Interviewer: The target is a bacterial thioredoxin family protein, and the binder is an 82-residue minibinder.

Target sequence: MKIQILGTGCLKCQKLAEAADTAAKELQLDYELEKITDINQIVALGAMLTPALAVDGEIKVMGKVPAVDELKSILQQ

Starting binder: SRRERERRIREAIDYVRRAAEVLRRRGDPEYEAEIRVLEELLRLLDEDGDPEGAKRYAERMKREPFPAIQLPILLVIQVVSQ

The two are predicted to dock like this:
Amino acid sequence: MKIQILGTGCLKCQKLAEAADTAAKELQLDYELEKITDINQIVALGAMLTPALAVDGEIKVMGKVPAVDELKSILQQ
Amino acid sequence: SRRERERRIREAIDYVRRAAEVLRRRGDPEYEAEIRVLEELLRLLDEDGDPEGAKRYAERMKREPFPAIQLPILLVIQVVSQ
């Protein structure tokens, strides 16, 4: 599973990456976390707000940092 | 060309409008200021036909703490600067 953090490197982008990493570890997932900061790549993936989270190229979260428990639910679906 | 630039501006308008719609659908008052910034960008770009004014506004808003809408802000600056 590839977890992609989309954003321009702001504080909320770091918080989303940390929350997603925590959620994936608590679920004991086999995952790779990638940070994408290029505006053209983020737009091509379909994000319009940052930070965004994608799972295998599919946007799941945009423009917010969900709680770890909510991210667990998102990563399991 | 002028036609190509007009097309890119039209695409940016659509992008900014969609971003504003996502935030409006959330109904979260925390994003009220961000929505107003996006709406002002739309007014300058589309209603007023003033891309240089939109760029100047976007440059000012880039310096403010609006992390959720940095993509629309940067896109407006990029498109108008071409």

Where do they meet?

Designer: The site spans the target's helical residues K12, I39, N40, I42 and V43, strand residue M62, and loop residues T8, A47 to T50, G63 and K64. Every structure, gain, loss and tie described here is computed rather than measured.

Interviewer: How does the binder fare with Y to Q at position 15, P to K at 67 and A to S at 68?

Designer: That mutant is inferior by the score. Originally, Y15 in helix 1 lies against the target's V43 and M48 and hydrogen-bonds to A47's backbone, while the backbones of loop residues P67 and A68 bond to target T50. The mutant cannot be placed reliably, and no single mutation can be blamed.

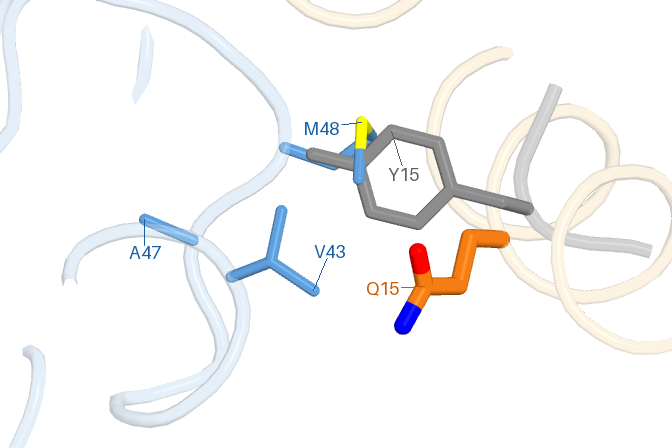
Y to Q at position 15 near target V43, A47 and M48, with the old side chain gray, the new orange and target residues blue. Here and below, any dashes link polar atoms that lie close in one sampled model; only those that persist from model to model count as bonds in the text.

Interviewer: What about A to Y at position 19?

Designer: It is inferior by the score. A19 in helix 1 just grazes the target's M48 and L49. Tyrosine leaves the binding mode uncertain, perhaps because its ring lacks room.

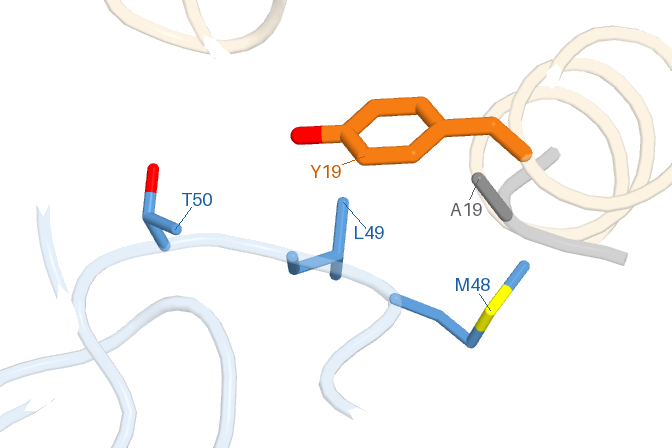
A to Y at position 19, with target M48, L49 and T50.

Interviewer: And Y to P at position 15?

Designer: By the score, it is inferior, with no dependable placement. Proline cannot reproduce tyrosine's hydrogen bond to target A47 and, probably more importantly, tends to distort a helix.

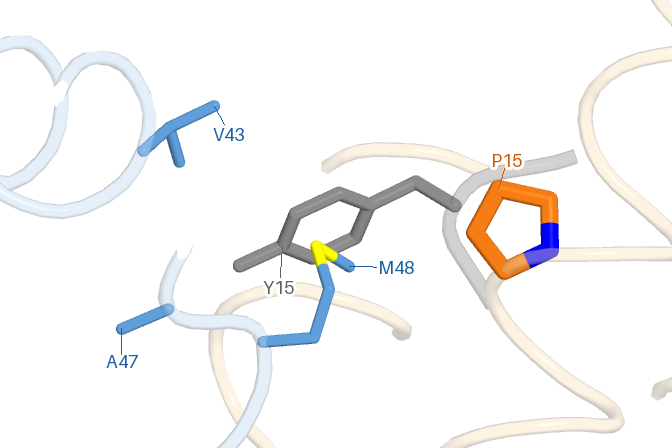
Y to P at position 15, with target V43, A47 and M48.

Interviewer: What does P to V at position 72 do?

Designer: The score is about level, so the starting binder remains the working design. At this helix 4 position, both residues merely brush target M48, and neither side chain can hydrogen-bond.

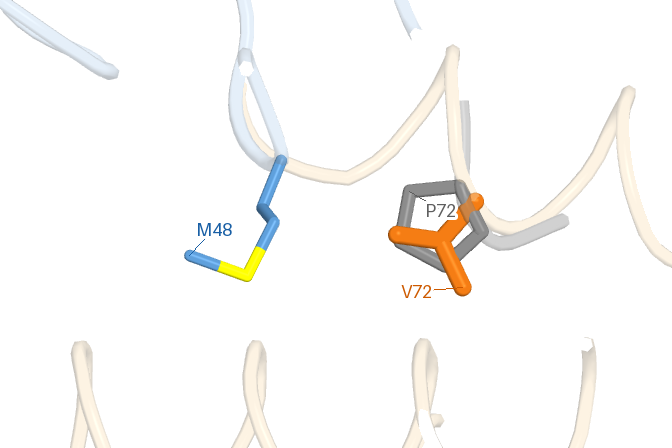
P to V at position 72, beside target M48.

Interviewer: How about A to R at position 19?

Designer: This is inferior by the score, and its placement is unreliable. A long, charged side chain presumably fits poorly where alanine sits beside the target's nonpolar M48 and L49.

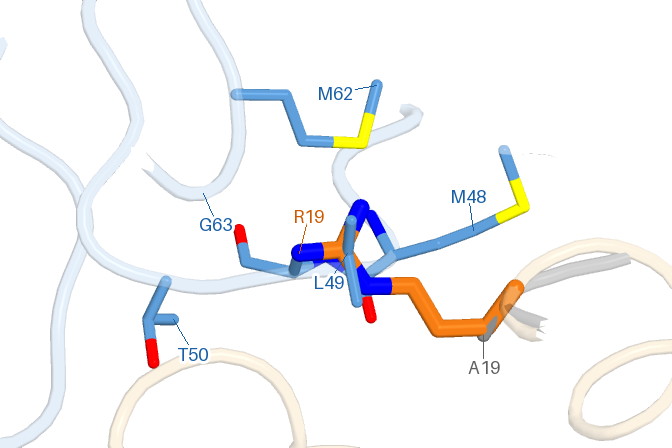
A to R at position 19, overlaid on the earlier pose, with target M48, L49, T50, M62 and G63.

Interviewer: And A to L at position 19?

Designer: Leucine is also inferior by the score, with no trustworthy complex. It matches the greasy character of the target's M48 and L49, so size is the likely problem it shares with tyrosine and arginine.

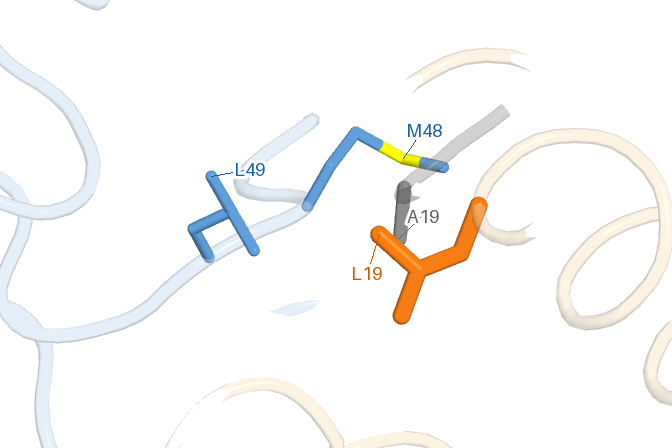
A to L at position 19, beside target M48 and L49.

Interviewer: What happens with P to W at position 72?

Designer: It roughly ties by the score and is not kept. Tryptophan reaches the target's V43 and M48 and hydrogen-bonds to M48's backbone, while binder V22 gains contact with M48 and binder L74 with target T8. However, binder Y15 loses its hold on A47 and M48, and binder R26 its bond to G63. The gains and losses may cancel.

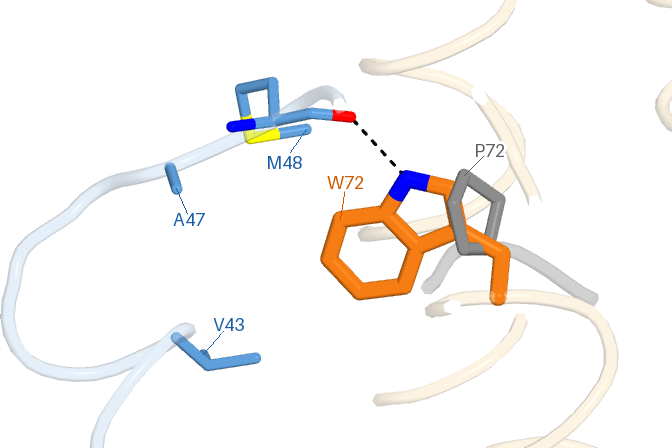
P to W at position 72, with target V43, A47 and M48.

Interviewer: What about R to Y at position 18?

Designer: The mutant is inferior by the score. R18 in helix 1 rests against target M48, and with tyrosine the arrangement becomes uncertain. A rigid ring may follow that surface less well than arginine's flexible chain.

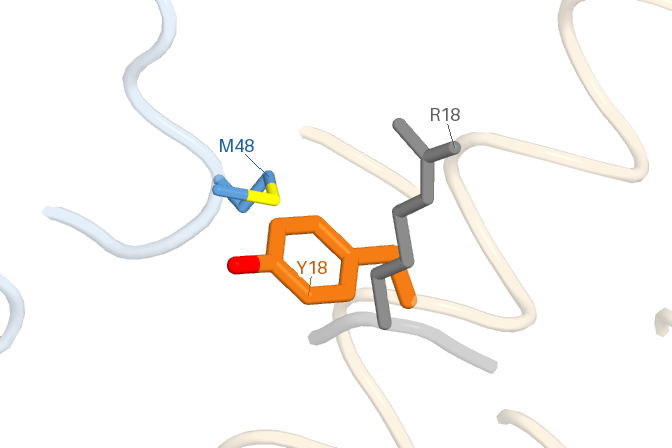
R to Y at position 18, beside target M48.

Interviewer: Suppose A to L at position 19 comes with V to W at 22 and A to V at 68?

Designer: The combination is inferior by the score and yields no reliable complex. It enlarges residues facing the target's M48, L49 and T50, including V22, which lies against L49. Crowding is plausible, but leucine at 19 is already unfavorable alone, so the other mutations cannot be judged.

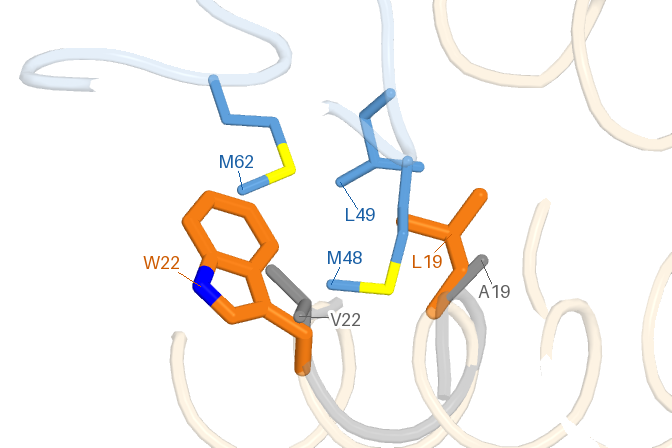
V to W at position 22 and A to L at 19, overlaid on the earlier pose, with target M48, L49 and M62.

Interviewer: And A to E at position 33, L to D at 74 and L to Y at 75?

Designer: The score is essentially unchanged, and so is the working design. Position 33 in helix 2 has no lasting target contact either way. In helix 4, aspartate gives up most of L74's contact with target I39, while Y75 meets target V43 where leucine only skimmed I39, possibly compensating.

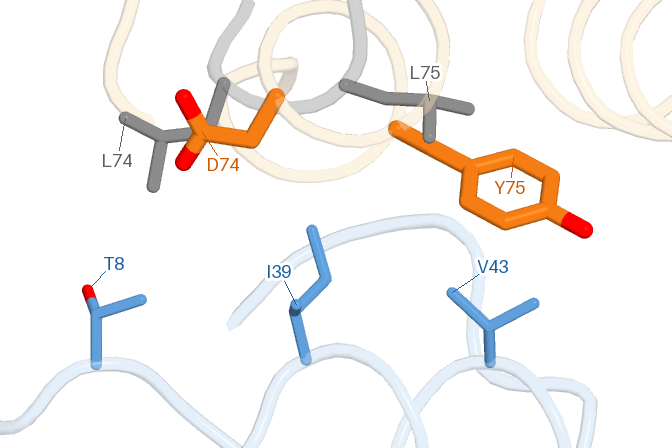
L to D at position 74 and L to Y at 75, with target T8, I39 and V43.

Interviewer: What does L to F at position 23 give?

Designer: A mutant that is inferior by the score. L23 in helix 1 nestles against target L49, whereas phenylalanine leaves the docking unresolved. Both are hydrophobic, which suggests that shape matters here.

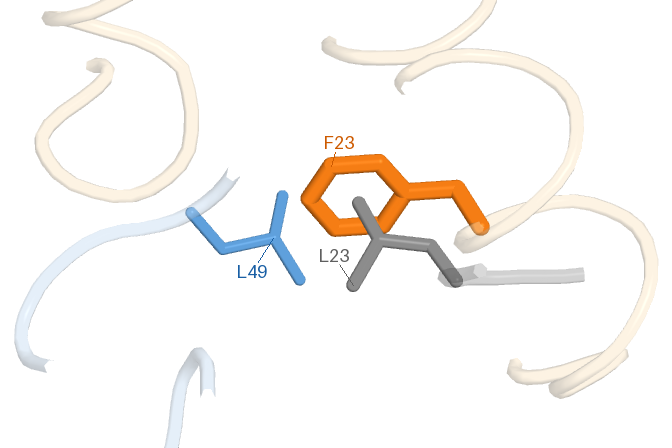
L to F at position 23, beside target L49.

Interviewer: How about P to N at position 72?

Designer: It is superior by the score and becomes the working design. Proline's glancing contact gives way to a hydrogen bond with the backbone of target M48, and binder L74 gains contact with target T8. Tryptophan makes these gains too, but the smaller asparagine gives up nothing elsewhere, which may explain the difference.

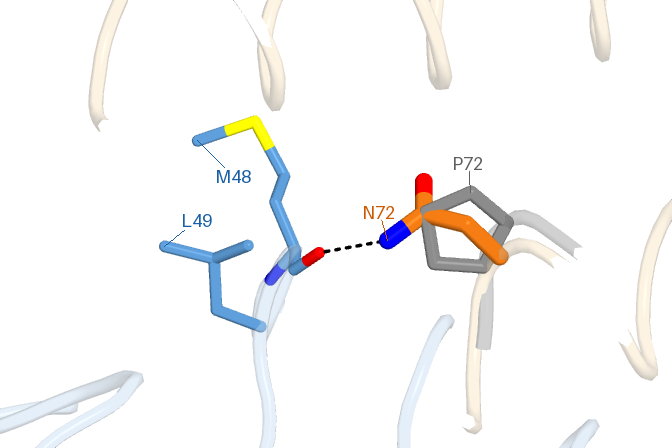
P to N at position 72, with target M48 and L49.

Interviewer: What about Y to W at position 15, V to Y at 22 and L to M at 71?

Designer: Together they are inferior by the score. W15 spreads onto the target's G46 and A47 but lacks tyrosine's hydrogen bonds, and Y22 adds target M62. In helix 4, M71 keeps the target's I39, I42 and T50 but loses M48. Binder L74 also leaves T8 and I39, and binder P67 leaves K12. Added bulk on helix 1 may disturb the seating elsewhere, though no mutation is isolated.

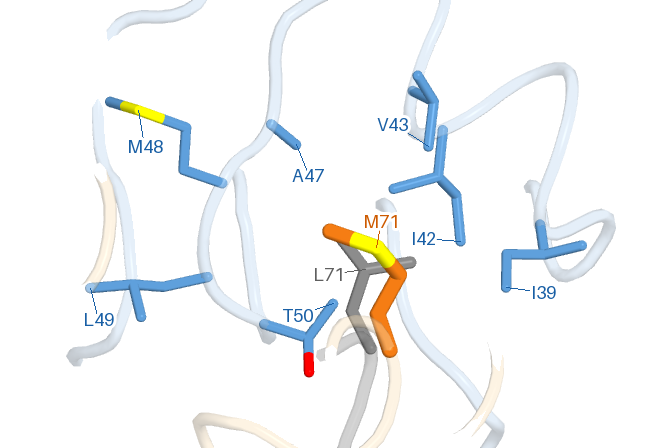
L to M at position 71, with target I39, I42, V43 and A47 to T50.

Interviewer: And A to T at position 68?

Designer: By the score it is superior, and it joins N72 in the working design. The backbone-to-backbone hydrogen bond with target T50 persists, and threonine adds contact with the target's L49 and G63. Binder A19 also settles against L49, and binder Q78 against I39, suggesting a snugger fit.

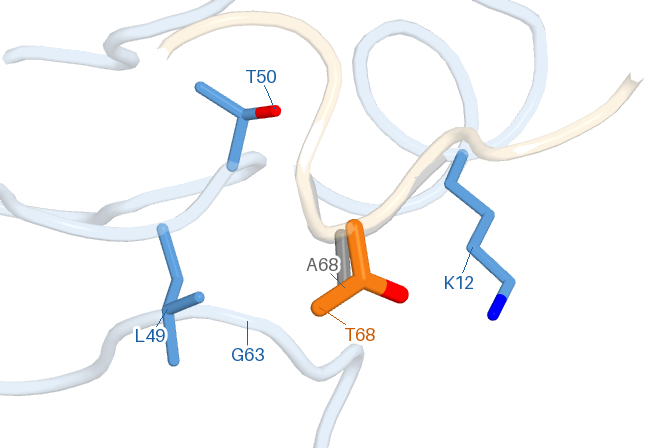
A to T at position 68, with target K12, L49, T50 and G63.

Interviewer: What comes of R to E at position 26, P to D at 67 and T to Q at 68?

Designer: That mutant is far inferior by the score. R26 in helix 1 hydrogen-bonds to the target backbone at M62 and G63, whereas glutamate, which cannot donate to carbonyls, makes no stable contact. D67 trades target K12 for C10, and Q68 trades threonine's packing for a bond to G63's backbone. The bonds to T50 survive, but the binder's Y31 loses its bond to G63, and A19 and Q78 lose their new contacts. Any of these changes could contribute.

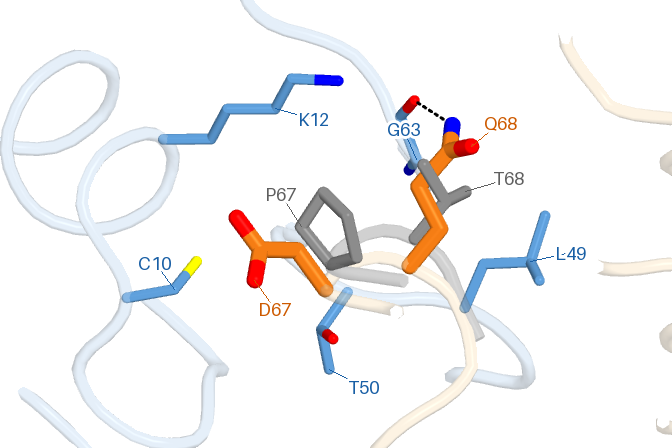
T to Q at position 68 and P to D at 67, with target C10, K12, L49, T50 and G63.

Interviewer: How about L to K at position 71?

Designer: It is far inferior by the score, with no credible placement. L71 sits among the target's I39, I42, M48 and T50, and burying a charge in that largely nonpolar patch is probably costly.

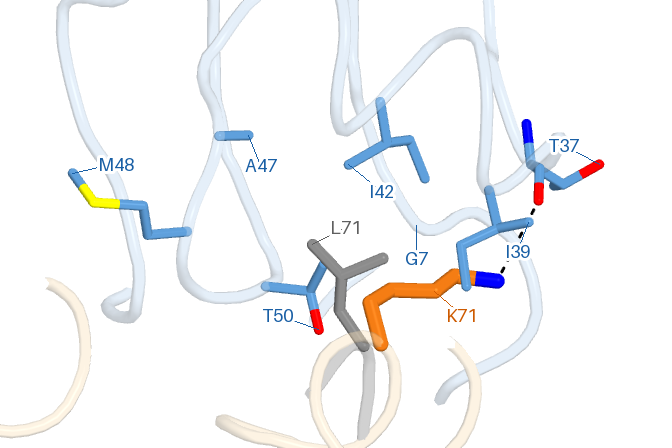
L to K at position 71, with target residues including I39, I42, M48 and T50.

Interviewer: And Y to L at position 15?

Designer: This mutant is far superior by the score and becomes the working design. Leucine keeps the contacts with the target's V43 and M48 while dropping the hydrogen bond to A47. A compact, helix-friendly hydrophobe may suit this patch, but the contacts alone do not explain so large a gain.

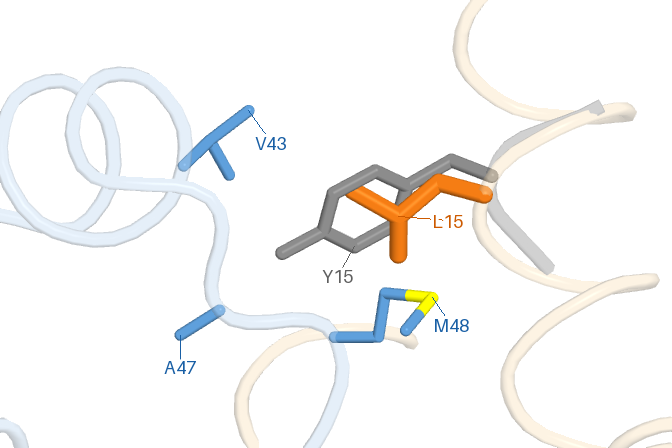
Y to L at position 15, with target V43, A47 and M48.

Interviewer: What about V to I at position 16, R to Y at 26 and T to A at 68?

Designer: The set is superior by the score and is kept. Position 16 in helix 1 has no persistent target contact before or after. Y26 retains the bond to the backbone of target M62, loses that to G63, and lies against K64, whose long chain can suit an aromatic ring. Alanine at 68 gives up threonine's packing but keeps the backbone bond to target T50. The credit cannot be divided among these mutations.

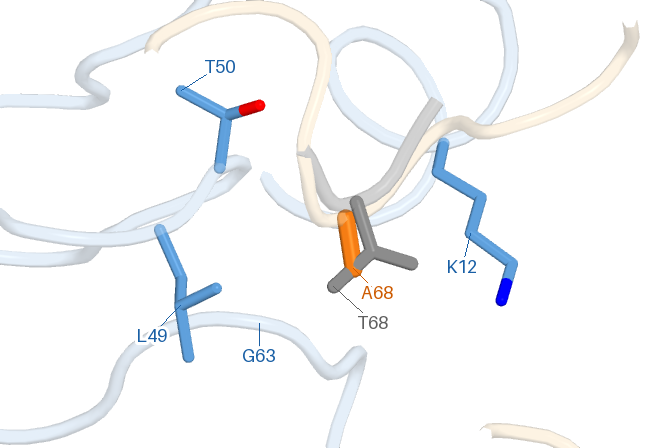
T to A at position 68, with target K12, L49, T50 and G63.

Interviewer: Which design is best overall?

Designer: That one, which is far superior to the start by the score. It carries L15, I16, Y26 and N72, with position 68 back at alanine.

Final binder: SRRERERRIREAIDLIRRAAEVLRRYGDPEYEAEIRVLEELLRLLDEDGDPEGAKRYAERMKREPFPAIQLNILLVIQVVSQ

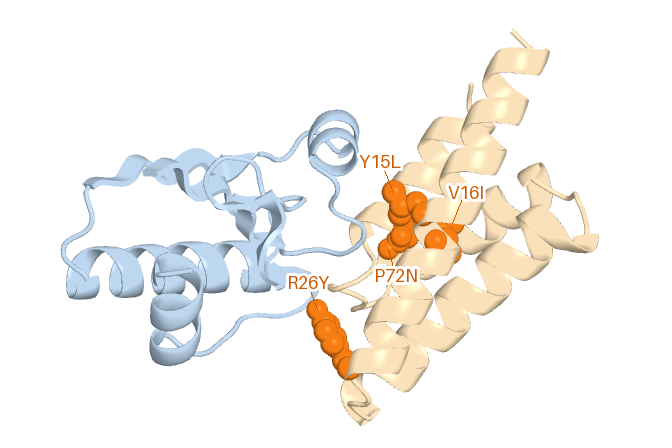
The final complex, with the target pale blue, the binder pale orange and side chains that differ from the start as orange spheres.

Interviewer: So what does this target want from a binder?

Designer: The predictions favor closely fitted nonpolar contacts bordered by hydrogen bonds to the target backbone. On the binder's helix 1, that means leucine at 15 against V43 and M48, flexible R18 along M48, a small alanine at 19, and aliphatic V22 and L23 against L49. On helix 4, L71 covers the target's I39, I42, V43 and M48, and L74 meets T8 and I39.

For polar contacts, they favor a compact donor at 72 for the backbone of target M48, and a loop at 67 and 68 whose backbone bonds to T50. In the best model, the binder's Y26 and Y31 bond to the target backbone at M62 and G63, its E30 forms a salt bridge with K12, and its Q78 bonds to N40.

The predictions disfavor bulk at 19, proline at 15, tyrosine at 18, phenylalanine at 23 and lysine at 71, as well as acidic residues at 26 and 67 combined with glutamine at 68.